# Designing a minibinder for a GTP pyrophosphokinase

The target is GTP pyrophosphokinase from Roseibacillus persicicus.

Target sequence: MNEMEREALVKLAEEIATKAHDGQFRRGGIIPYIEHPRAVVERVAGDHEAEVVAWLHDVIEDTSESAESLIEAGVPEYLVAEVVLLTKTREAVYDQYLERIAASPIACRVKIADMLSNLADHPTRKQIRKYARGLLRLTRDSS

Starting binder sequence: GDDVDEEEGASEESKALYFILKLIEKLENSEDEDDQELAEILKELYEEIMAKGRKHKSIILEVFRIIVEENPDAKAEMKAILEEEQ

The predicted pose of the binder on its target:
């Protein structure tokens, strides 16, 4: 894949996420939700696969998008699989969810960026404990 | 600059570790239970930085930096420590 094709794919992911999160907000309705995926993408800048997955990492969890709709929109199936890994279900045990993510280099990089982004956005004391321990978990498995 | 990264990285790590220890000392002696819990998390981060063979030290150091930046009391303490260490 050449540079222009990589840039076009990242742009496609941005457009999908922007449309899917339209009208969603965080921090009590002040900040458009798209600013969270944007912050995560910035932390993985230079890695087009991680950028695509970072743009899309919440669209299955938080919107009407599905794995099938992302494939139909032109997102490569192997990257959609990474978005699925990052999608937490109600039945998921958090430690098992993180264990599956840790086994994938792309999903792990995006989840680390996701947790760092959440820590950098006025976290509560409970969020600090959650994300710091999650990050310790994800970085420990690579040794 | 390829030759500078490893030497500068080691110097940056040593400075960060010193500040982590100083911050832990101040927070664990605080009367505020939330500060004591933060000190506990910083101790866990410190142990992970010191673990042999750890490949993600830069990420753990960034976690520490972000926690300090997003906690006004911790940020003020780090600024004071940095000014005294000239």
């Amino acid at each position: 894949m050449n540079e222009m094709e990589r840039e076009a794919l990242v742009k496609l992911a941005e457009e999908i996420a922007t449309k899917a999160h339209d009208g969603q907000f965080r921090r009590g309705g002040i900040i458009p939700y798209i600013e969270h995926p944007r912050a995560v993408v910035e932390r993985v800048a230079g890695d087009h696969e991680a950028e695509v997955v970072a743009w899309l990492h919440d669209v299955i969890e938080d919107t009407s998008e599905s794995a099938e709709s992302l494939i139909e929109a032109g997102v490569p199936e192997y990257l959609v699989a990474e978005v699925v890994l990052l999608t937490k279900t109600r039945e998921a045990v958090y430690d098992q969810y993180l264990e599956r993510i840790a086994a994938s280099p792309i999903a792990c990089r995006v989840k680390i960026a996701d947790m760092l982004s959440n820590l950098a956005d006025h976290p509560t004391r409970k969020q600090i404990r959650k994300y710091a321990r999650g990050l310790l978990r994800l970085t420990r498995d690579s040794s | 600059g390829d030759d500078v990264d490893e030497e500068e990285g080691a110097s940056e790590e040593s400075k960060a570790l010193y500040f982590i220890l100083k911050l832990i000392e101040k927070l664990e002696n605080s009367e505020d239970e939330d500060d004591q819990e933060l000190a506990e998390i910083l101790k866990e981060l410190y142990e992970e930085i010191m673990a042999k063979g750890r490949k993600h030290k830069s990420i753990i150091l960034e976690v520490f930096r972000i926690i300090v930046e997003e906690n006004p009391d911790a940020k003020a303490e780090m600024k004071a420590i940095l000014e005294e260490e000239q």

All structures and effects on binding described here come from computer prediction, not from laboratory measurement.

## 1. Ile41Glu + Glu70Val

Is the interaction with the target likely to be reinforced by Ile41Glu + Glu70Val?

Prediction: No, likely undermined, and severely.

In the starting design, our first incumbent, Ile41 on binder helix 2 rests against the target's Arg129, and Glu70 on helix 3 against its Pro123. The candidate cannot be placed reliably, so its contacts are unknown. Putting a charge where a hydrocarbon lay may be costly, but the edits cannot be separated.

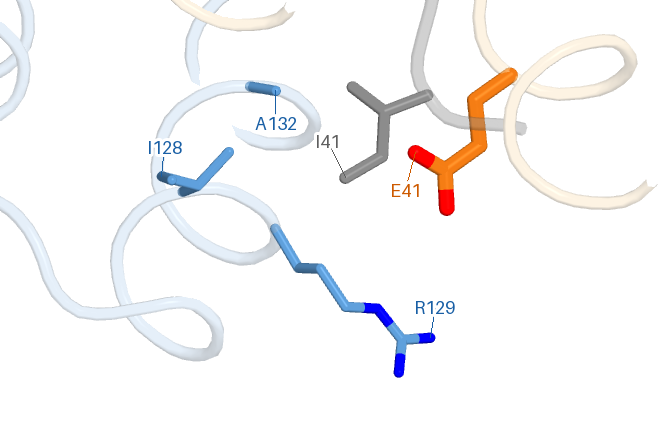
Ile41Glu near target Ile128, Arg129 and Ala132, with the old side chain gray, the new one orange and the target's residues blue. Here and below, any dashes link polar atoms that lie close in one sampled model; the description keeps to bonds found in a majority of the models.

## 2. Glu62Lys + Glu70Arg

Does the Glu62Lys + Glu70Arg candidate bind more tightly or more loosely than the incumbent?

Prediction: Far more loosely.

On helix 3, the binder's Glu62 forms a salt bridge with target Arg43 and leans on Leu116, while Glu70 meets Pro123. Both acids become bases, and no dependable complex emerges. Lys62 would plausibly repel the arginine that glutamate attracts.

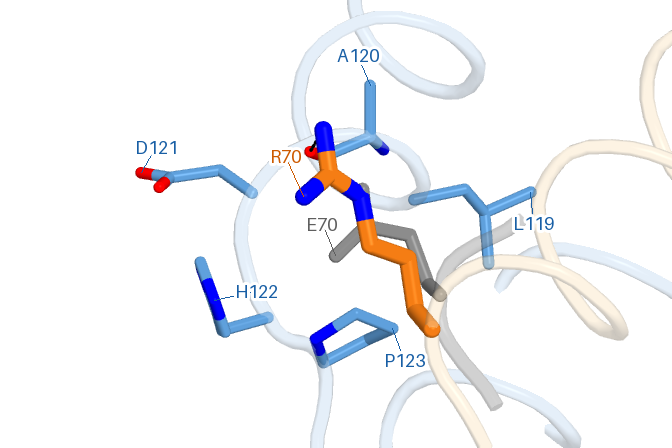
Glu70Arg beside target Ala120, His122 and Pro123.

## 3. Asp34Glu + Ile66Met

In terms of binding, is Asp34Glu + Ile66Met an improvement or a regression?

Prediction: A regression.

The binder's Asp34, on helix 2, holds target Arg125 by a salt bridge and a backbone hydrogen bond. Ile66, on helix 3, covers target Leu119 and Ala120. Each edit preserves the chemistry but lengthens the side chain, which might disturb the fit, though the modelled complex is too uncertain to tell.

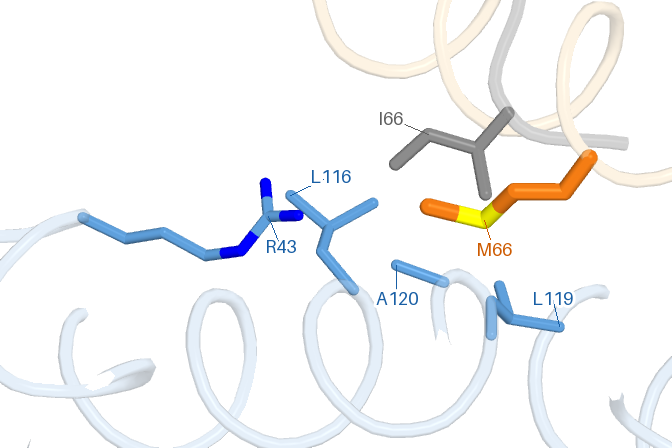
Ile66Met among target Arg43, Leu116, Leu119 and Ala120.

## 4. Leu45Trp + Val63Trp

Is Leu45Trp + Val63Trp likely to hurt the interaction?

Prediction: Yes, it likely hurts.

Leu45 on binder helix 2 sits against target Leu136, and Val63 on helix 3 grazes Leu116, Leu119, Ala132 and Leu135. This greasy surface might seem to invite tryptophan, yet the candidate finds no convincing placement. The rings may be too bulky.

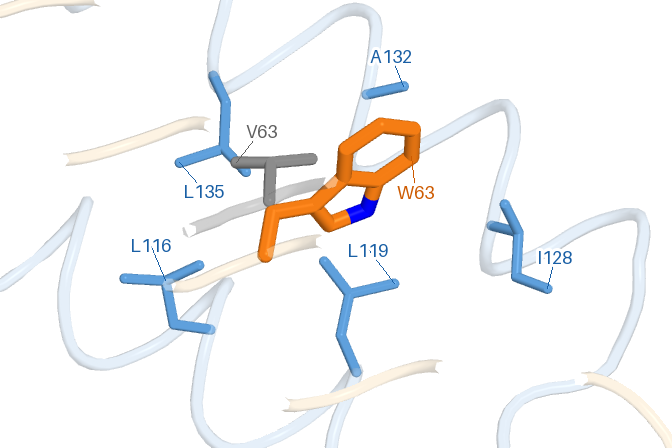
Val63Trp facing target Leu116, Leu119, Ala132 and Leu135.

## 5. Leu38Ile + His56Gln

Is Leu38Ile + His56Gln likely to strengthen the interaction?

Prediction: No, likely to weaken it.

The binder's Leu38, on helix 2, only brushes target Ile128. His56, on helix 3, lies against target Thr139 and hydrogen-bonds to Ser142. Isoleucine stays hydrophobic and glutamine can still hydrogen-bond, but the binding arrangement becomes uncertain, and the contacts offer no explanation.

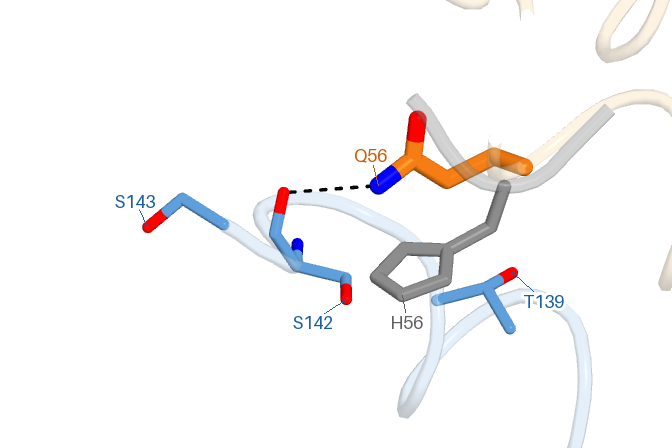
His56Gln near target Thr139, Ser142 and Ser143.

## 6. Arg54Val + His56Ser

Would you expect Arg54Val + His56Ser to bind more tightly or more loosely than the incumbent?

Prediction: More loosely.

Both positions belong to binder helix 3. Arg54 has no lasting partner on the target, whereas His56 engages Thr139 and Ser142. Valine removes a charge and serine removes a ring, but without a trustworthy complex we cannot say which matters.

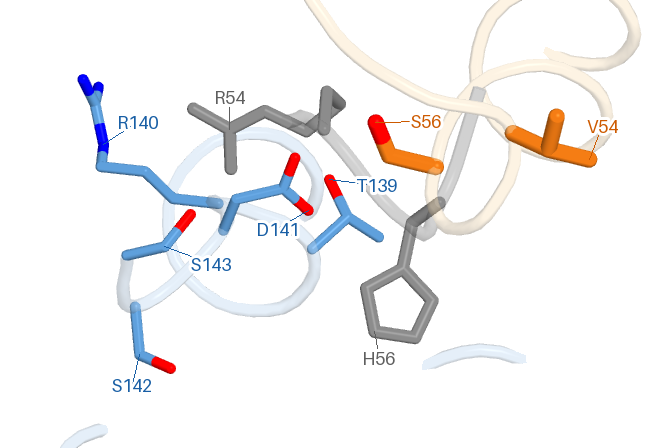
His56Ser + Arg54Val beside the target stretch from Thr139 to Ser143.

## 7. Asp34Met + His56Tyr

For binding, is Asp34Met + His56Tyr a step forward or back?

Prediction: A step back.

Methionine cannot reproduce the salt bridge from binder Asp34 to target Arg125, and tyrosine brings a larger ring to the place where His56 meets Thr139 and Ser142. Either could contribute, since the model again fails to settle on a complex.

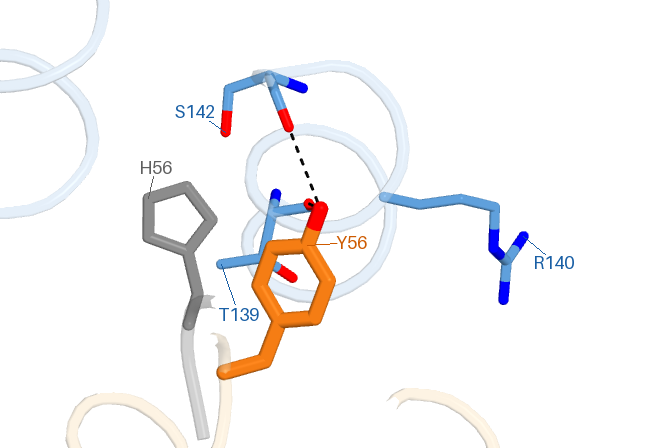
His56Tyr near target Thr139, Arg140 and Ser142.

## 8. Leu45Ile + Arg54Tyr + Asn71Pro

Could Leu45Ile + Arg54Tyr + Asn71Pro harm the interaction?

Prediction: Yes, it likely does great harm.

The binder's Leu45 contacts target Leu136, Arg54 has no steady partner, and Asn71, in the loop after helix 3, skims Arg125. No reliable placement survives. Isoleucine branches nearer the backbone and proline restricts the loop, so the trouble may lie partly in the binder's own shape.

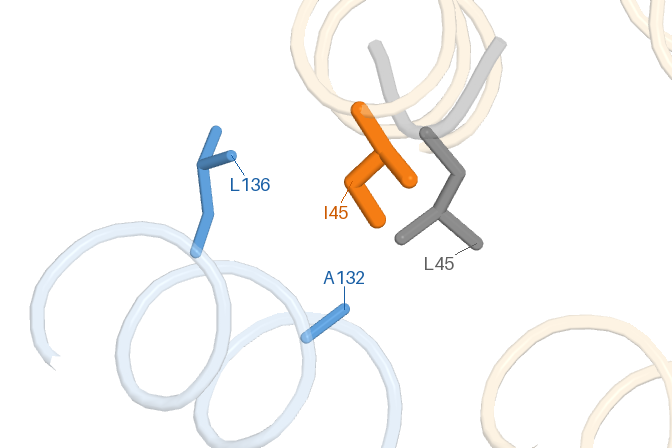
Leu45Ile opposite target Ala132 and Leu136.

## 9. Arg54Lys + Glu70Ala

Is the interaction likely to be reinforced by Arg54Lys + Glu70Ala?

Prediction: No, likely left as is.

Binder Lys54 stays clear of the target, as arginine did. Ala70 only grazes target Pro123 and Ile128, while Val63 gains contact with Ala132. The acid at position 70 therefore appears dispensable. The starting design remains the incumbent.

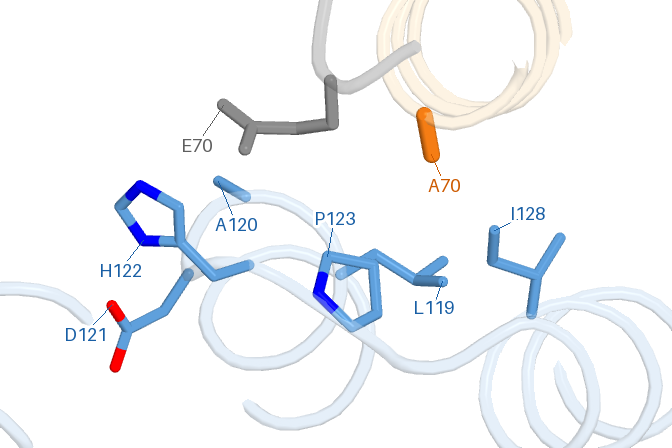
Glu70Ala near target His122, Pro123 and Ile128.

## 10. Ile60Leu + Asn71Gln

Does Ile60Leu + Asn71Gln bind more tightly or more loosely than the incumbent?

Prediction: More tightly.

On binder helix 3, Ile60 just reaches target Thr139, and leucine adds a light touch on Leu136. In the loop, Gln71 hydrogen-bonds to target Arg125, which asparagine only skimmed. Glutamine's extra carbon plausibly brings its amide within reach, though the edits share the credit. Both carry forward in the new incumbent.

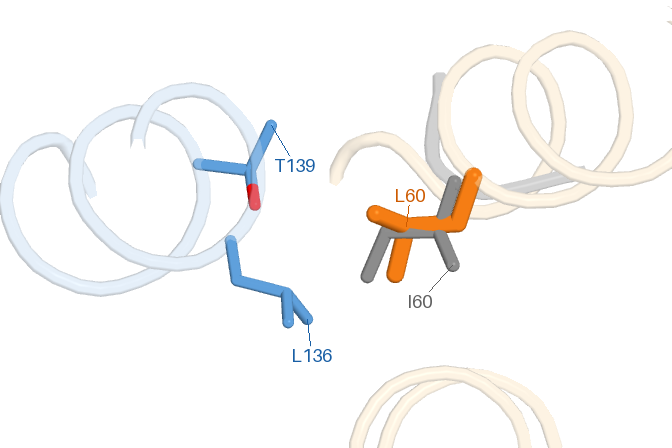
Ile60Leu beside target Leu136 and Thr139.

## 11. His56Gly + Gln71Asn

In terms of binding, is His56Gly + Gln71Asn an improvement or a regression?

Prediction: A regression.

Restoring the binder's Asn71 forfeits the hydrogen bond to target Arg125, consistent with a need for length there. Gly56 gives up histidine's hold on Thr139 and Ser142 and merely brushes Ser143. Binder Val63 also leaves target Leu119. Lys52 gains contacts with Thr139 and Arg140, apparently too little to compensate.

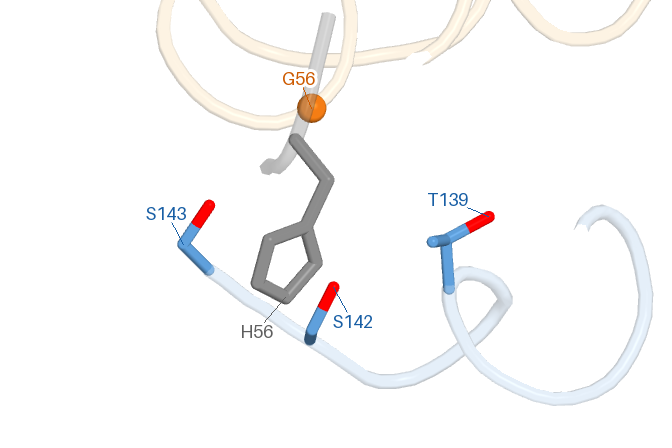
His56Gly near target Thr139, Ser142 and Ser143.

## 12. Glu48Gly + Lys52Arg + His56Gly

Is Glu48Gly + Lys52Arg + His56Gly likely to hurt the interaction?

Prediction: No, it should help greatly.

On binder helix 2, Gly48 surrenders glutamate's salt bridge to target Arg140 and most of its contact with Leu136. In the following loop, however, Arg52 replaces an unengaged lysine. It hydrogen-bonds to the backbone of target Leu136 and Thr139, bonds to the Thr139 side chain, and lies along Thr139 and Arg140.

Gly56 now binds target Ser142 through its backbone, and binder Lys55 pairs backbones with Ser143. Binder Leu38 and Ile41 gain contact with target Arg125 and Ile128 respectively, although Asp35 loses its salt bridge to Arg125.

The glycines may clear room for arginine's broad, hydrogen-donating tip. His56Gly also appeared in the previous candidate, so its value seems to depend on its companions. All three edits join the incumbent.

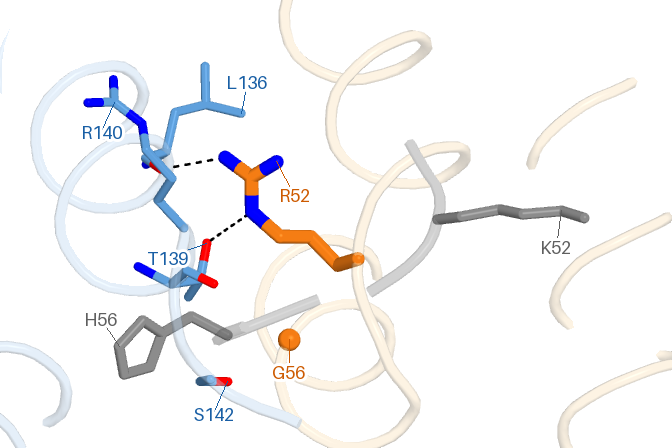
Lys52Arg + His56Gly with target Leu136, Thr139, Arg140 and Ser142, the old binder overlaid on the new pose.

## 13. Leu38Phe + Arg52Tyr

Is Leu38Phe + Arg52Tyr likely to strengthen the interaction?

Prediction: No, it likely stays about the same.

Binder Phe38 rests on target Arg125 as leucine did. Tyr52 keeps the hydrogen bond to Leu136's backbone and lies against Leu136, Thr139 and Arg140, but lacks arginine's bonds to Thr139. Other contacts come and go. Position 52 seems to need reach and a hydrogen donor more than charge. The incumbent stays.

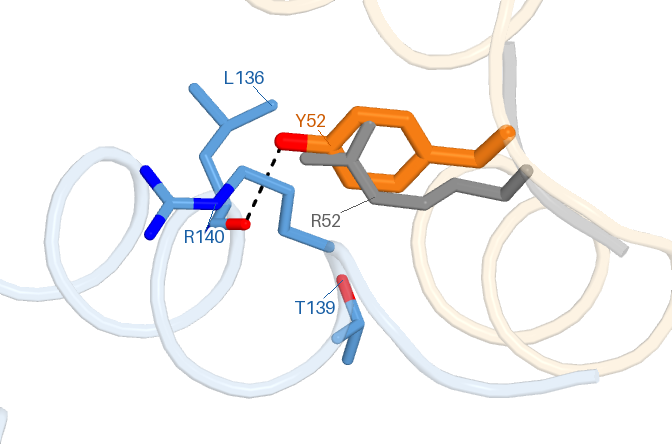
Arg52Tyr against target Leu136, Thr139 and Arg140.

## 14. Glu37Lys + Leu60Ala

Would you expect Glu37Lys + Leu60Ala to bind more tightly or more loosely?

Prediction: Much more loosely.

Glu37, on binder helix 2, forms a salt bridge with target Arg129, which the like-charged lysine hardly touches. Leu60 by now nestles against target Leu135 and Leu136, and alanine falls short of them. The backbone bonds to Ser142 and Ser143 disappear too. Lost charge pairing and lost hydrophobic contact probably both contribute.

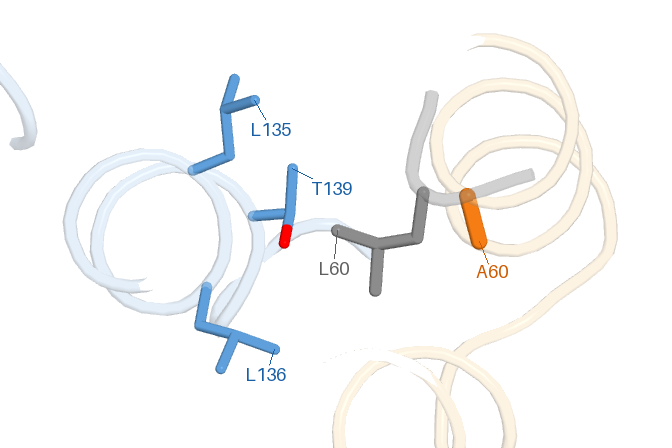
Leu60Ala facing target Leu135, Leu136 and Thr139.

## 15. Glu44Lys + Arg54Trp

For binding, is Glu44Lys + Arg54Trp a step forward or back?

Prediction: A large step back.

Lys44, on binder helix 2, abandons glutamate's salt bridge with target Arg133 and meets Leu136 instead. Trp54 spreads over Leu136, Thr139 and Arg140, where arginine only grazed Ser143. The binder shifts, gaining salt bridges through Asp32 and Asp34 but pulling Leu38 off target Arg125 and Ile41 off Ile128. The new contacts seem a poor exchange for the old.

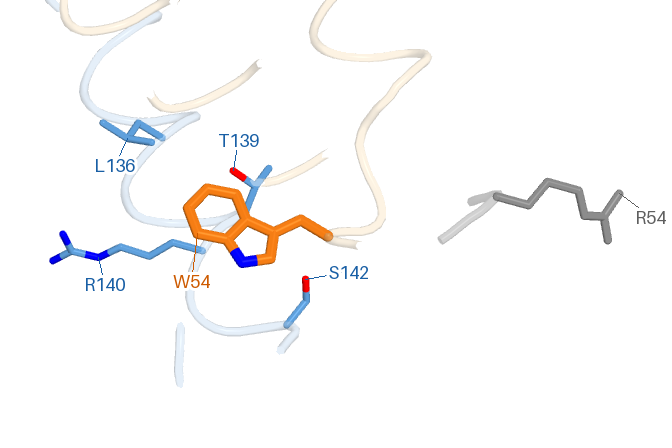
Arg54Trp with target Leu136, Thr139 and Arg140, the old binder overlaid on the new pose.

## 16. Asp34Glu + Ile41Val

Could Asp34Glu + Ile41Val harm the interaction?

Prediction: No, it probably stays the same.

Binder Glu34 trades the backbone bond to target Arg125 for a salt bridge with Arg129, while Asp35 picks up Arg125. The shorter Val41 keeps Arg129 but loses Ile128, and hydrogen bonds to Ser142 and Pro123 lapse. Gains and losses appear to cancel, so the incumbent stands. Asp34Glu's tolerance here hints that Ile66Met burdened candidate 3, though the background differs.

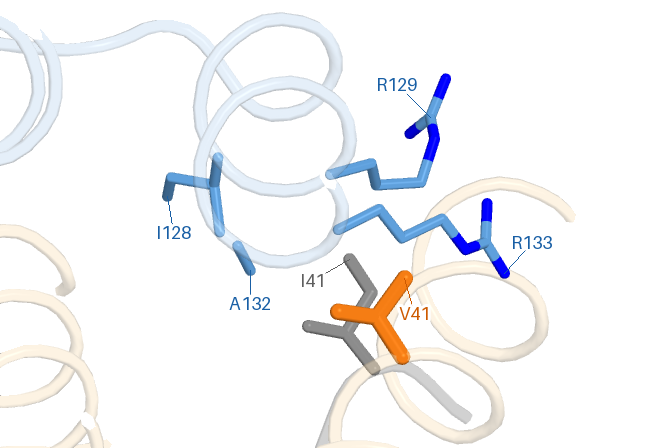
Ile41Val near target Ile128, Arg129 and Arg133.

## 17. Ile41Glu + Ile67Val

Is the interaction likely to be reinforced by Ile41Glu + Ile67Val?

Prediction: No, likely undermined badly.

Binder Glu41 still lies against target Arg129, but forms no salt bridge and loses Ile128. Val67, on helix 3, also draws back from Ile128, and backbone bonds to Arg125, Ser142 and Ser143 vanish. Since Val41 was tolerated despite losing Ile128, the likelier causes are the new charge or retreating from Ile128 on both helices at once.

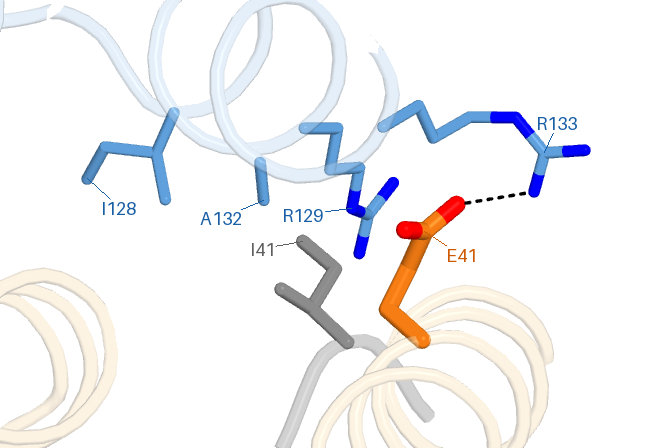
Ile41Glu among target Ile128, Arg129, Ala132 and Arg133.

## 18. Val63Ala + Glu70Met

Does Val63Ala + Glu70Met bind more tightly or more loosely than the incumbent?

Prediction: More tightly.

Binder Ala63 eases off target Leu119 and Leu135. Met70 gives up glutamate's hydrogen bond to the His122 backbone but stretches across Ala120, His122 and Pro123. Binder Glu37 gains a salt bridge to target Arg125, and Leu45 reaches Ala132, while Gln71 loses its bond to Pro123. Flexible methionine may suit this loop, and alanine may let the helices settle closer. Both edits are kept.

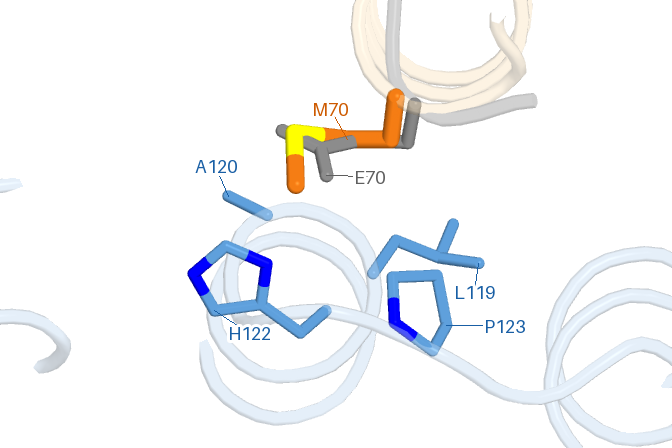
Glu70Met across target Ala120, His122 and Pro123.

## What the target wants

Candidate 18 is the best design, predicted to bind far better than the start, with a confidently modelled interface. It carries Glu48Gly + Lys52Arg + His56Gly + Ile60Leu + Val63Ala + Glu70Met + Asn71Gln.

Final binder sequence: GDDVDEEEGASEESKALYFILKLIEKLENSEDEDDQELAEILKELYEGIMARGRKGKSILLEAFRIIVEMQPDAKAEMKAILEEEQ

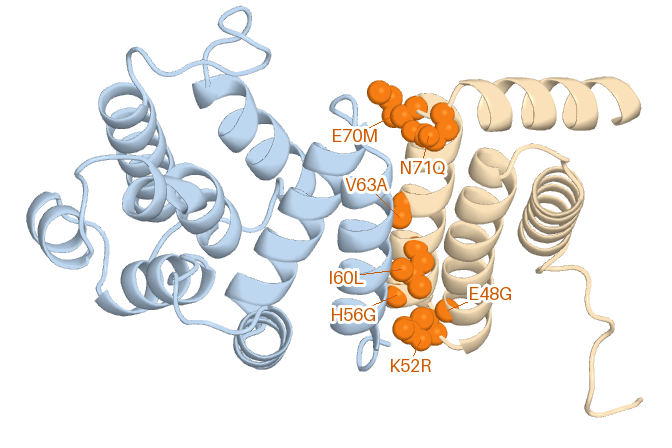
The final complex, with the target pale blue, the binder pale orange and side chains that differ from the start as orange spheres.

The predictions favor a hydrophobic center of moderately sized side chains. Binder Ile41, Leu45, Ile59, Leu60, Ile66 and Ile67 cover target Ile112, Leu116, Leu119, Ile128, Leu135 and Leu136, with a small residue at binder position 63. Around this center they favor acids facing arginines: binder Glu37 with target Arg125 and Arg129, Glu44 with Arg133, and Glu62 with Arg43.

At one end, they favor a long hydrogen donor at binder position 52, arginine or tyrosine, reaching the target backbone at Leu136, accompanied by glycines at 48 and 56. At the other, they favor binder Met70 against target Pro123 and Gln71 reaching Arg125.

They disfavor turning those acids into bases, a charge at binder position 41, trimming Leu60 or Ile67, and tryptophan at 45, 54 or 63. Because the edits always came in combination, each preference remains an inference.